# Side-chain substitutions in a minibinder against RepA

The target was replication protein RepA from Candidatus Aenigmatarchaeota archaeon.

Target sequence: MFALRYIPKKISEINSKTDSRIAIVGKVIEQGENSFVLEDDSGKVEIESEEEVELNKTVRVFCSLTENQLKADIVQSLNGFDLNLFNKVKELYNKAGV

Starting binder sequence: SLVKLIANMLLKIIKKAKNKPVSSELKKEIKEAVKSMINLIDETIEEVEKGFEKGKLSEEVAENKYKELMSLKSQFEAYLEENQ

A model of the two together, with the target as the first chain:
Amino acid sequence: MFALRYIPKKISEINSKTDSRIAIVGKVIEQGENSFVLEDDSGKVEIESEEEVELNKTVRVFCSLTENQLKADIVQSLNGFDLNLFNKVKELYNKAGV
Amino acid sequence: SLVKLIANMLLKIIKKAKNKPVSSELKKEIKEAVKSMINLIDETIEEVEKGFEKGKLSEEVAENKYKELMSLKSQFEAYLEENQ
Repeated sequence: MFALRYIPKKISEINSKTDSRIAIVGKVIEQGENSFVLEDDSGKVEIESEEEVELNKTVRVFCSLTENQLKADIVQSLNGFDLNLFNKVKELYNKAGV
Repeated sequence: SLVKLIANMLLKIIKKAKNKPVSSELKKEIKEAVKSMINLIDETIEEVEKGFEKGKLSEEVAENKYKELMSLKSQFEAYLEENQ
């Protein structure tokens, strides 16, 4: 379990030949019956999912890639404000020597 | 939740900054983060209130969440007051 790791990637960096477990951050621009389309600044990709996701929301999707298909293992809803604040607080944590 | 995690981390930063001199630029960054944290807490309080009004949260759960959020907000507001 702890050996299972997801590699952060931009959509344009996805390589179906070498990638198996990746994490993608993007905006949900389409919601299908069993899939959704995620967009980042490098492209768009369809992700198979049993979970509904909110249109126009930013999410981090932990995906398994098999045979040209991305399947969502975990969809983590990100509040853009929450994520920005979290990253800023982590930065300040380091700067303040906590 | 993520709100509680961020708040607790920011409280530790504030406590550390009281015990050690920090640059005026870092102090400004901390103050801005505290203002953003207060806004996030207020948004979260609104979500709790809406959840209660829609019947998605019991009165007990909503009250407990509200109390926790207000306690955190009070601490951050005190920081801003002390660090004009």

All structures and binding outcomes described here were predicted by computation, and none was measured.

## Binder helix 2 near target Asp82

The first variant carried p.Leu40Arg, in binder helix 2. The starting design could not be placed reliably on the target, so Leu40 had no assignable contacts. Predicted affinity rose, and the variant became the parent sequence, the base for further substitutions. Arg40 formed salt bridges with target Glu54 and Asp82 and lay against target Phe81 and Asp82. Pairing with these acids probably helped settle the binder, despite the positive charge of target Lys57 nearby.

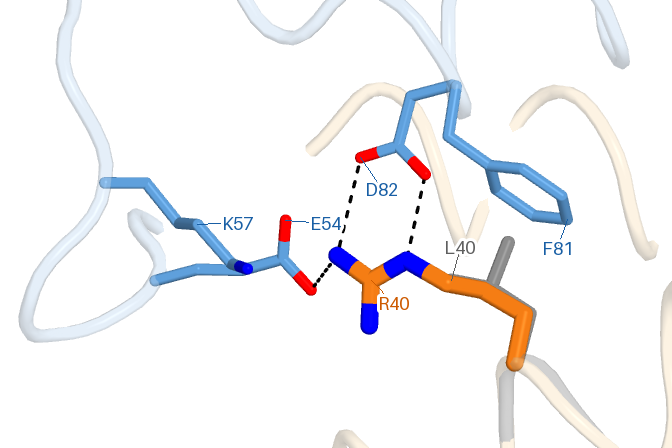
The p.Leu40Arg site, with the old binder laid onto the new pose, the old side chain gray, the new one orange, and target Glu54, Lys57, Phe81 and Asp82 blue. Throughout, dashed lines are the polar contacts of just the one model drawn; the description keeps to bonds found in a majority of the models.

## Along the target's C-terminal helix and neighboring strands

In binder helix 1, p.Leu5Arg + p.Lys12Trp replaced residues that rested on target Phe86 and Tyr93, respectively. The pair was predicted to be harmless but offered no advantage, so it was not kept. Trp12 still met target Tyr93, whereas Arg5 found no stable partner. Elsewhere, binder Ser1 and Leu10 gained contact with target Glu54 and Val89, and binder Lys16 lost its hydrogen bond to the backbone of target Gly97. These gains and losses may have balanced.

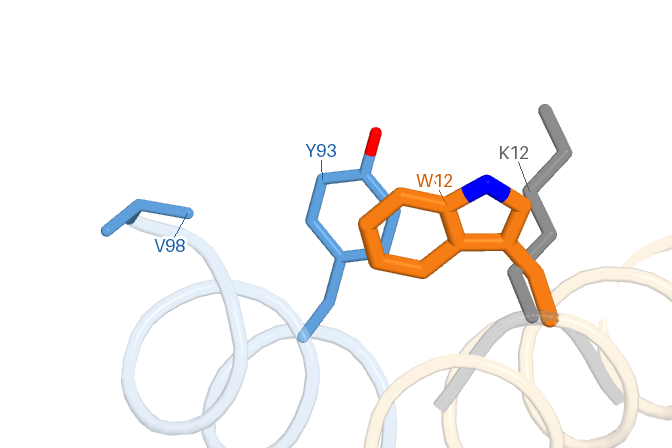
The p.Lys12Trp substitution beside target Tyr93 and Val98.

Next came p.Ile13Leu + p.Lys65Met. Binder Ile13, in helix 1, sat against target Leu92 and Tyr93. Lys65, in helix 3, formed a salt bridge with target Glu52 and hydrogen bonds to target Gln31 and the Val53 backbone. The calculation strongly disfavored this variant, and no reliable binding arrangement emerged. Methionine cannot supply lysine's polar bonds, and leucine branches differently from isoleucine, so either substitution could have been responsible.

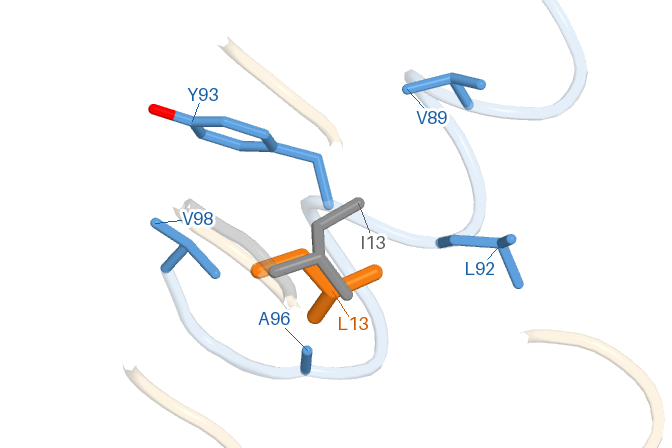
The p.Ile13Leu substitution, laid onto the parent pose, among target Val89, Leu92, Tyr93, Ala96 and Val98.

With p.Lys12Phe + p.Leu26Val, the changes fell on the binder lysine beside target Tyr93 and a helix 2 leucine touching target Lys95 and Ala96. Predicted affinity fell sharply, and the binder's placement became uncertain. Because position 12 had already accepted an aromatic ring, the shorter reach of Val26 was the likelier cause, although it was never tested alone.

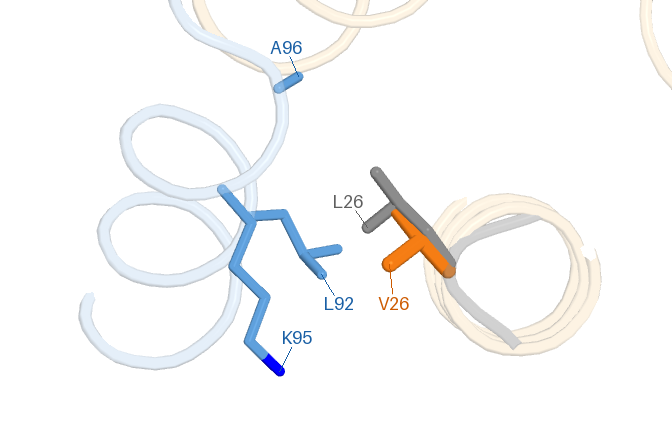
The p.Leu26Val substitution, overlaid on the parent pose, near target Leu92, Lys95 and Ala96.

The variant p.Ile13Lys + p.Lys56Ala altered the isoleucine against target Leu92 and Tyr93, together with a binder loop lysine. That lysine formed a salt bridge with target Glu30, touched target Leu55 and shared a backbone hydrogen bond with target Gln31. The variant was predicted to bind far more weakly and had no dependable pose. Placing a charge in a hydrophobic patch was plausibly costly, but so was removing the loop's salt bridge.

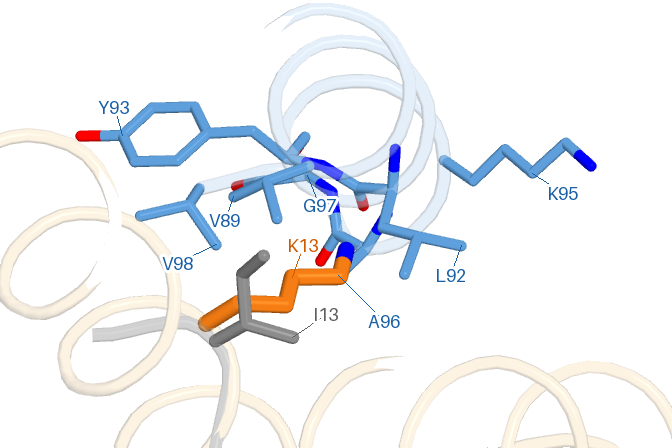
The p.Ile13Lys substitution, laid onto the parent pose, with target residues including Val89, Leu92 and Tyr93.

Both substitutions in p.Ile6Asn + p.Lys16Tyr lay in binder helix 1. Ile6 nestled among target Leu85, Phe86 and Val89, while Lys16 bonded to the backbone of target Gly97 and touched target Val98. The combination was predicted to be very harmful, leaving no trustworthy model of the complex. Polar asparagine is a poor match for hydrophobic neighbors, and tyrosine may have been too rigid to reproduce lysine's bond. Their effects could not be separated.

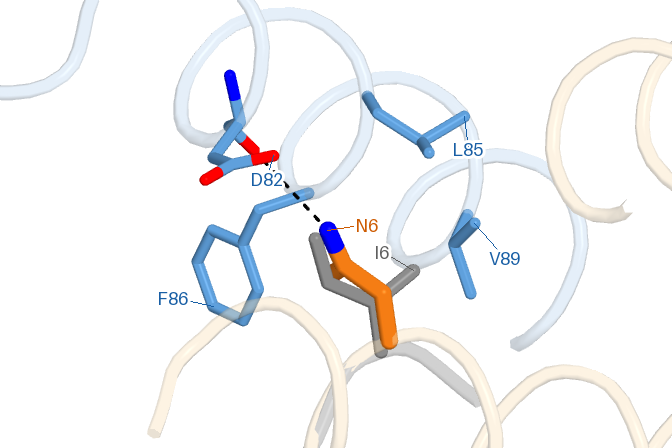
The p.Ile6Asn substitution with target Asp82, Leu85, Phe86 and Val89.

In p.Leu5Lys + p.Arg40Tyr, the binder exchanged the leucine on target Phe86 and the arginine that bridged target Glu54 and Asp82. Predicted affinity dropped steeply, and the binder could no longer be positioned with confidence. A positive charge had been tolerated at position 5, so suspicion fell mainly on Tyr40, whose bulky ring could form no salt bridges and may have fitted poorly.

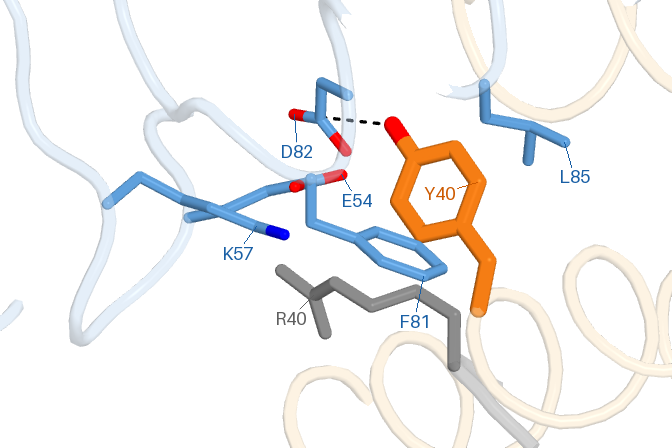
The p.Arg40Tyr substitution amid target Glu54, Lys57, Phe81, Asp82 and Leu85.

The pair p.Met37Ile + p.Lys65Met changed a helix 2 methionine resting on target Leu85 and the lysine bonded to target Gln31, Glu52 and Val53. It was heavily disfavored by the calculation, with no convincing bound arrangement. Met65 had now appeared in two severe predicted losses, suggesting that lysine's polar bonds mattered. Still, a branched isoleucine at position 37 could have disturbed the packing independently.

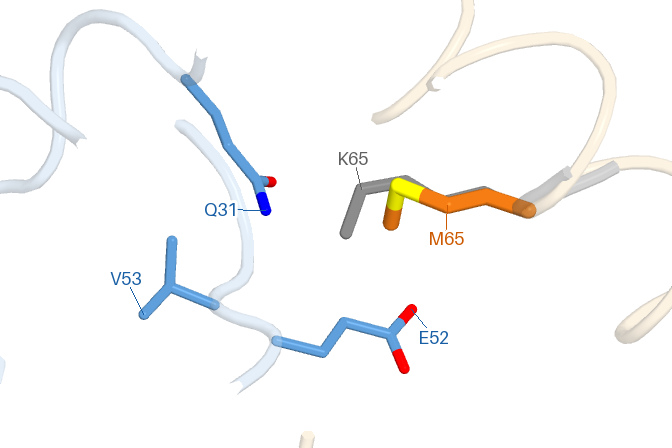
The p.Lys65Met substitution, superimposed on the parent pose, beside target Gln31, Glu52 and Val53.

The substitutions p.Lys12Gln + p.Glu60Asp involved the binder lysine on target Tyr93 and a helix 3 glutamate close to the like charge of target Glu33. Predicted affinity was essentially unchanged, and the parent sequence stayed. Gln12 lay against target Tyr93 and added a hydrogen bond to it, while Asp60 remained near target Glu33. Shortening the acid presumably left the repulsion in place, and a hydrogen bond that competes with water often adds little.

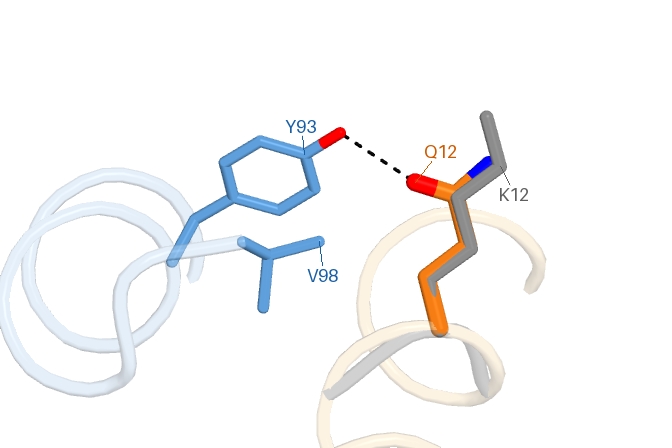
The p.Lys12Gln substitution next to target Tyr93 and Val98.

On its own, p.Met9Lys replaced a helix 1 residue surrounded by target Phe86, Val89, Lys90 and Tyr93. Much weaker binding was predicted, and the complex lost its defined arrangement. Here the effect belonged to a single substitution. Lysine resembles methionine in length and flexibility, so the likely problem was its charge, placed in a largely hydrophobic patch beside target Lys90.

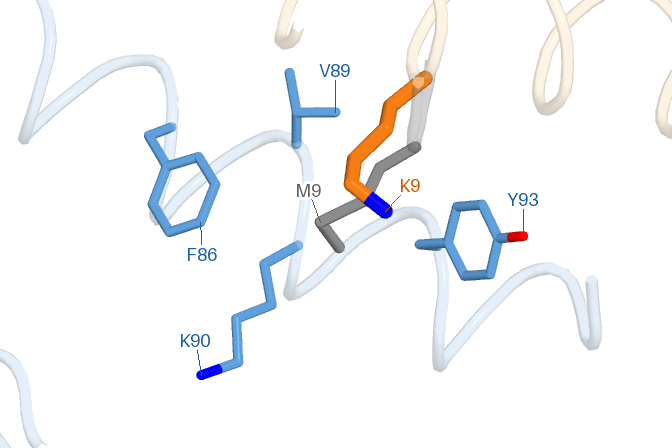
The p.Met9Lys substitution among target Phe86, Val89, Lys90 and Tyr93.

## Binder helices 2 and 3 and the target loop at Glu33

The substitution p.Lys50Val changed a helix 2 residue that had no persistent contact with the target. It was predicted to be harmless and was not carried forward. Val50 did not engage the target either, which probably explained why removing a charge mattered so little.

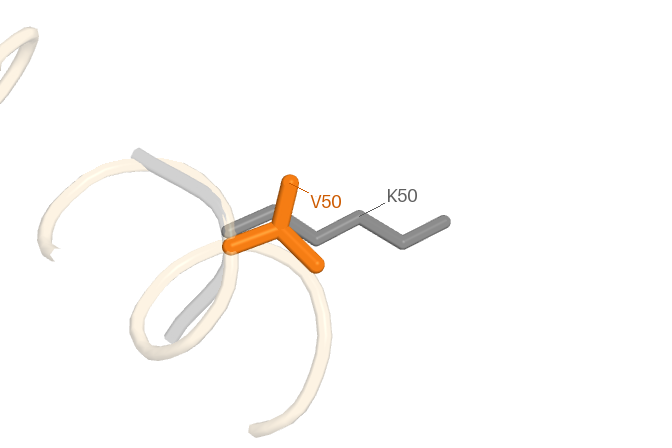
The p.Lys50Val substitution, with no target residue close enough to be drawn.

Adjacent helix 3 residues changed in p.Glu60Arg + p.Val61Ile. Binder Glu60 lay near target Glu33, and Val61 touched target Gln31 and Glu33. This variant was predicted to bind more tightly and became the parent sequence, retaining Arg40. Arg60 formed a salt bridge with target Glu33, and Ile61 extended its packing to target Gly32. Meanwhile, packing against target Asp82 passed from binder Arg40 to Ile6. Turning repulsion into attraction would explain the gain and fit the neutral result with Asp60, but the larger Ile61 may also have contributed.

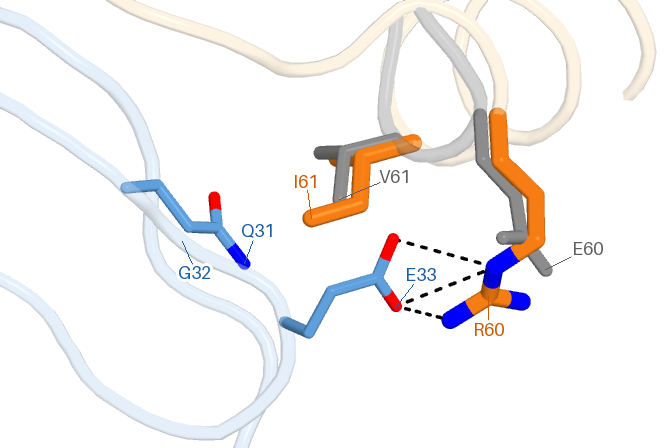
The p.Glu60Arg + p.Val61Ile substitutions beside target Gln31, Gly32 and Glu33.

## The target's C-terminal tail and strand edges

In helix 1, p.Lys16Arg replaced the lysine that bonded to the backbone of target Gly97 and leaned on target Val98. Predicted affinity held steady, so the parent sequence was retained. Arg16 made the same contacts, although binder Leu2 lost touch with target Leu83. Either long, positive side chain appeared able to donate a hydrogen bond to the target's tail.

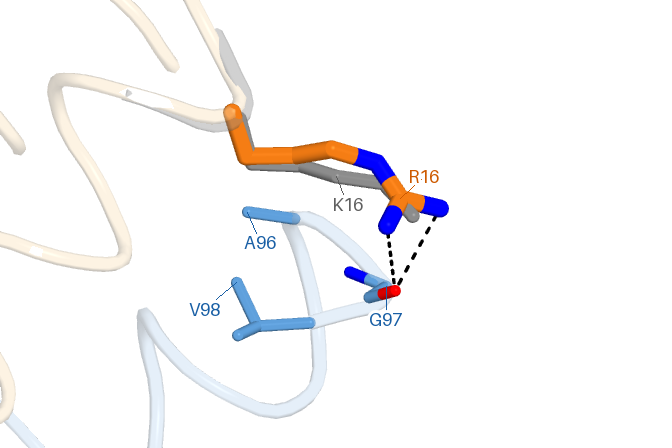
The p.Lys16Arg substitution near target Ala96, Gly97 and Val98.

The variant p.Lys56His + p.Lys65Ser replaced the binder lysines that formed salt bridges with target Glu30 and Glu52. It was disfavored by the calculation, though a defined pose survived. His56 kept the packing on target Glu30 and the backbone bond with target Gln31, and added a hydrogen bond to the backbone of target Ile29. Ser65 bonded only to target Glu52. Binder Leu2, Leu5 and Ile6 also lost contact with target Leu83, Phe86 and Asp82, respectively. The new hydrogen bonds apparently could not make up for the lost charge pairs and packing, but neither substitution could be blamed alone.

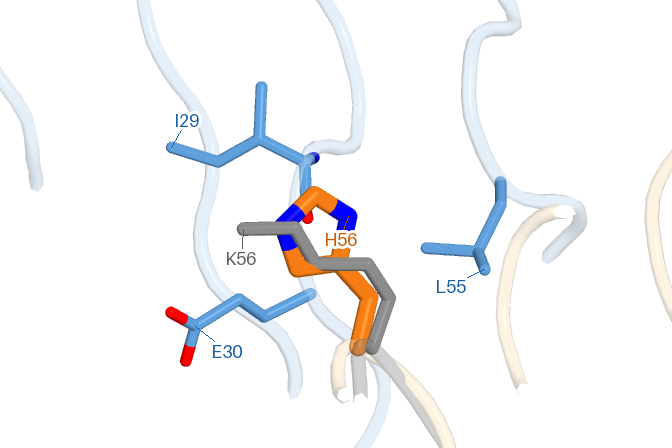
The p.Lys56His substitution with target Ile29, Glu30 and Leu55.

## Around target Phe81 and Asn56

The combination p.Lys16Arg + p.Arg40Leu repeated the exchange beside target Gly97 and Val98 and restored the original residue at position 40. In the parent sequence, Arg40 paired with target Glu54 and Asp82, touched target Phe81 and lay near target Lys57. Predicted affinity rose markedly, and this variant became the parent sequence. Arg16 preserved the tail contacts, and Leu40 settled against target Phe81 and Asp82. Binder Ser1 gained packing and a hydrogen bond with target Glu54, and binder Ser36 reached target Leu85. Binder Leu2, Ile6 and Lys56 lost contact with target Leu83, Asp82 and Leu55, respectively.

Since p.Lys16Arg alone had been neutral in the same parent sequence, the gain pointed to Leu40, at least alongside Arg16. This reversed the preference seen in the first variant. Perhaps arginine's salt bridges helped a poorly anchored binder, whereas with Arg60 and Ile61 present, leucine could pack without the cost of holding a charge near target Lys57. The contacts alone did not settle the matter.

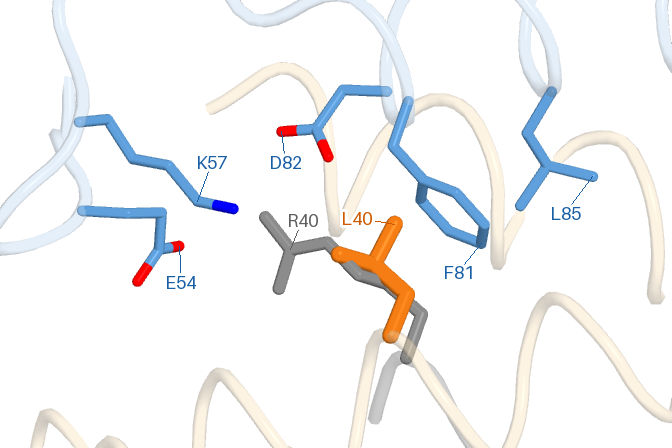
The p.Arg40Leu substitution amid target Glu54, Lys57, Phe81, Asp82 and Leu85.

In p.Glu47Leu + p.Lys65Tyr, the first substitution replaced a helix 2 glutamate that touched and hydrogen-bonded to target Asn56. The second replaced the lysine that now paired with target Glu52 and Glu54 while bonding to target Gln31 and the Val53 backbone. The variant was predicted to bind far more weakly, and no credible pose remained. Tyrosine probably suited the acidic site poorly, in line with the losses in every other variant lacking Lys65, but Leu47 also removed a hydrogen-bonding group.

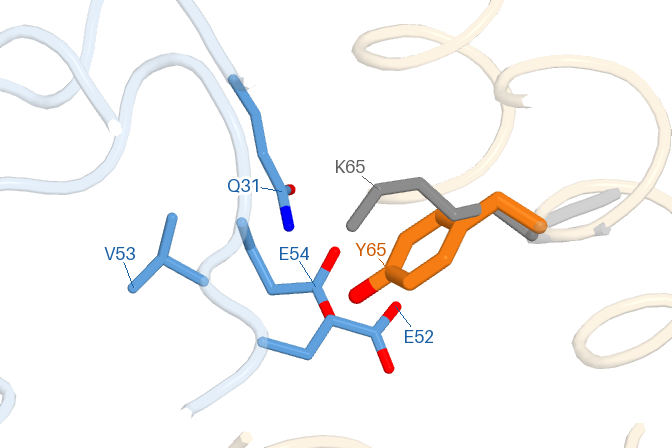
The p.Lys65Tyr substitution, laid onto the parent pose, with target Gln31, Glu52, Val53 and Glu54.

The single substitution p.Glu47Val changed the same binder glutamate beside target Asn56. It was predicted to be harmful and was not kept. Val47 touched target Leu55 and Asn56, and binder Lys56 regained contact with target Leu55, but the hydrogen bond to Asn56 was gone. The added packing seemed to be worth less than the polar interaction it replaced.

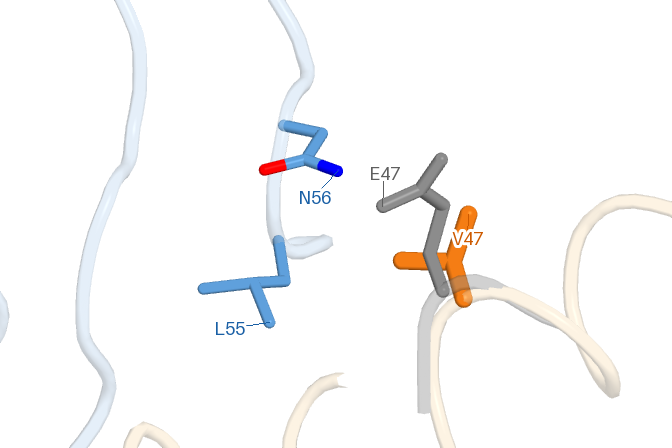
The p.Glu47Val substitution beside target Leu55 and Asn56.

## The whole interface

The best design overall carried p.Lys16Arg + p.Glu60Arg + p.Val61Ile, with position 40 back at its original leucine. It had a confidently modelled interface and was predicted to bind far more tightly than the starting design.

Final binder sequence: SLVKLIANMLLKIIKRAKNKPVSSELKKEIKEAVKSMINLIDETIEEVEKGFEKGKLSERIAENKYKELMSLKSQFEAYLEENQ

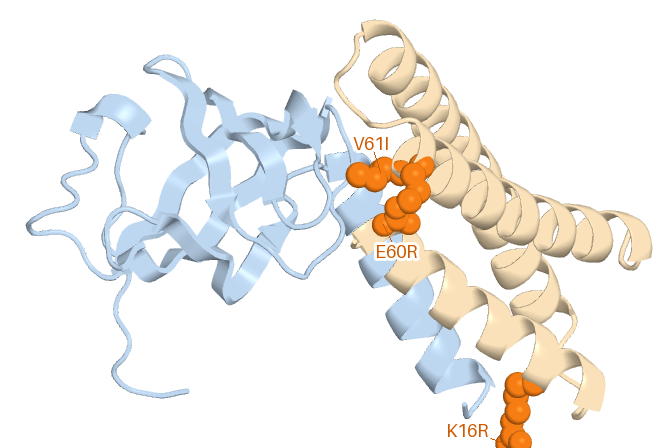
The final complex, with the target pale blue, the binder pale orange and the side chains that differ from the start shown as orange spheres.

The predictions favored a hydrophobic binder face against the target's C-terminal helix, with Ile6, Met9 and Ile13 covering target Leu85, Phe86, Val89, Leu92 and Tyr93, flanked by binder Leu26, Met37 and Leu40. The evidence was most direct for Met9, and leucine was preferred at position 40 only after helix 3 had changed.

Along the target's strands and loops, the calculation favored complementary polar groups: binder Lys65 at target Glu52 and Glu54, Arg60 with neighboring Ile61 at target Glu33, Glu47 at target Asn56, and possibly Lys56 near target Glu30. Binder positions 5, 12 and 50 appeared more permissive, and position 16 accepted lysine or arginine. The predictions argued against putting charged or polar residues at the center of the hydrophobic face, leaving an acid opposite target Glu33, or trading the polar bonds of binder Glu47 and Lys65 for hydrophobic contact.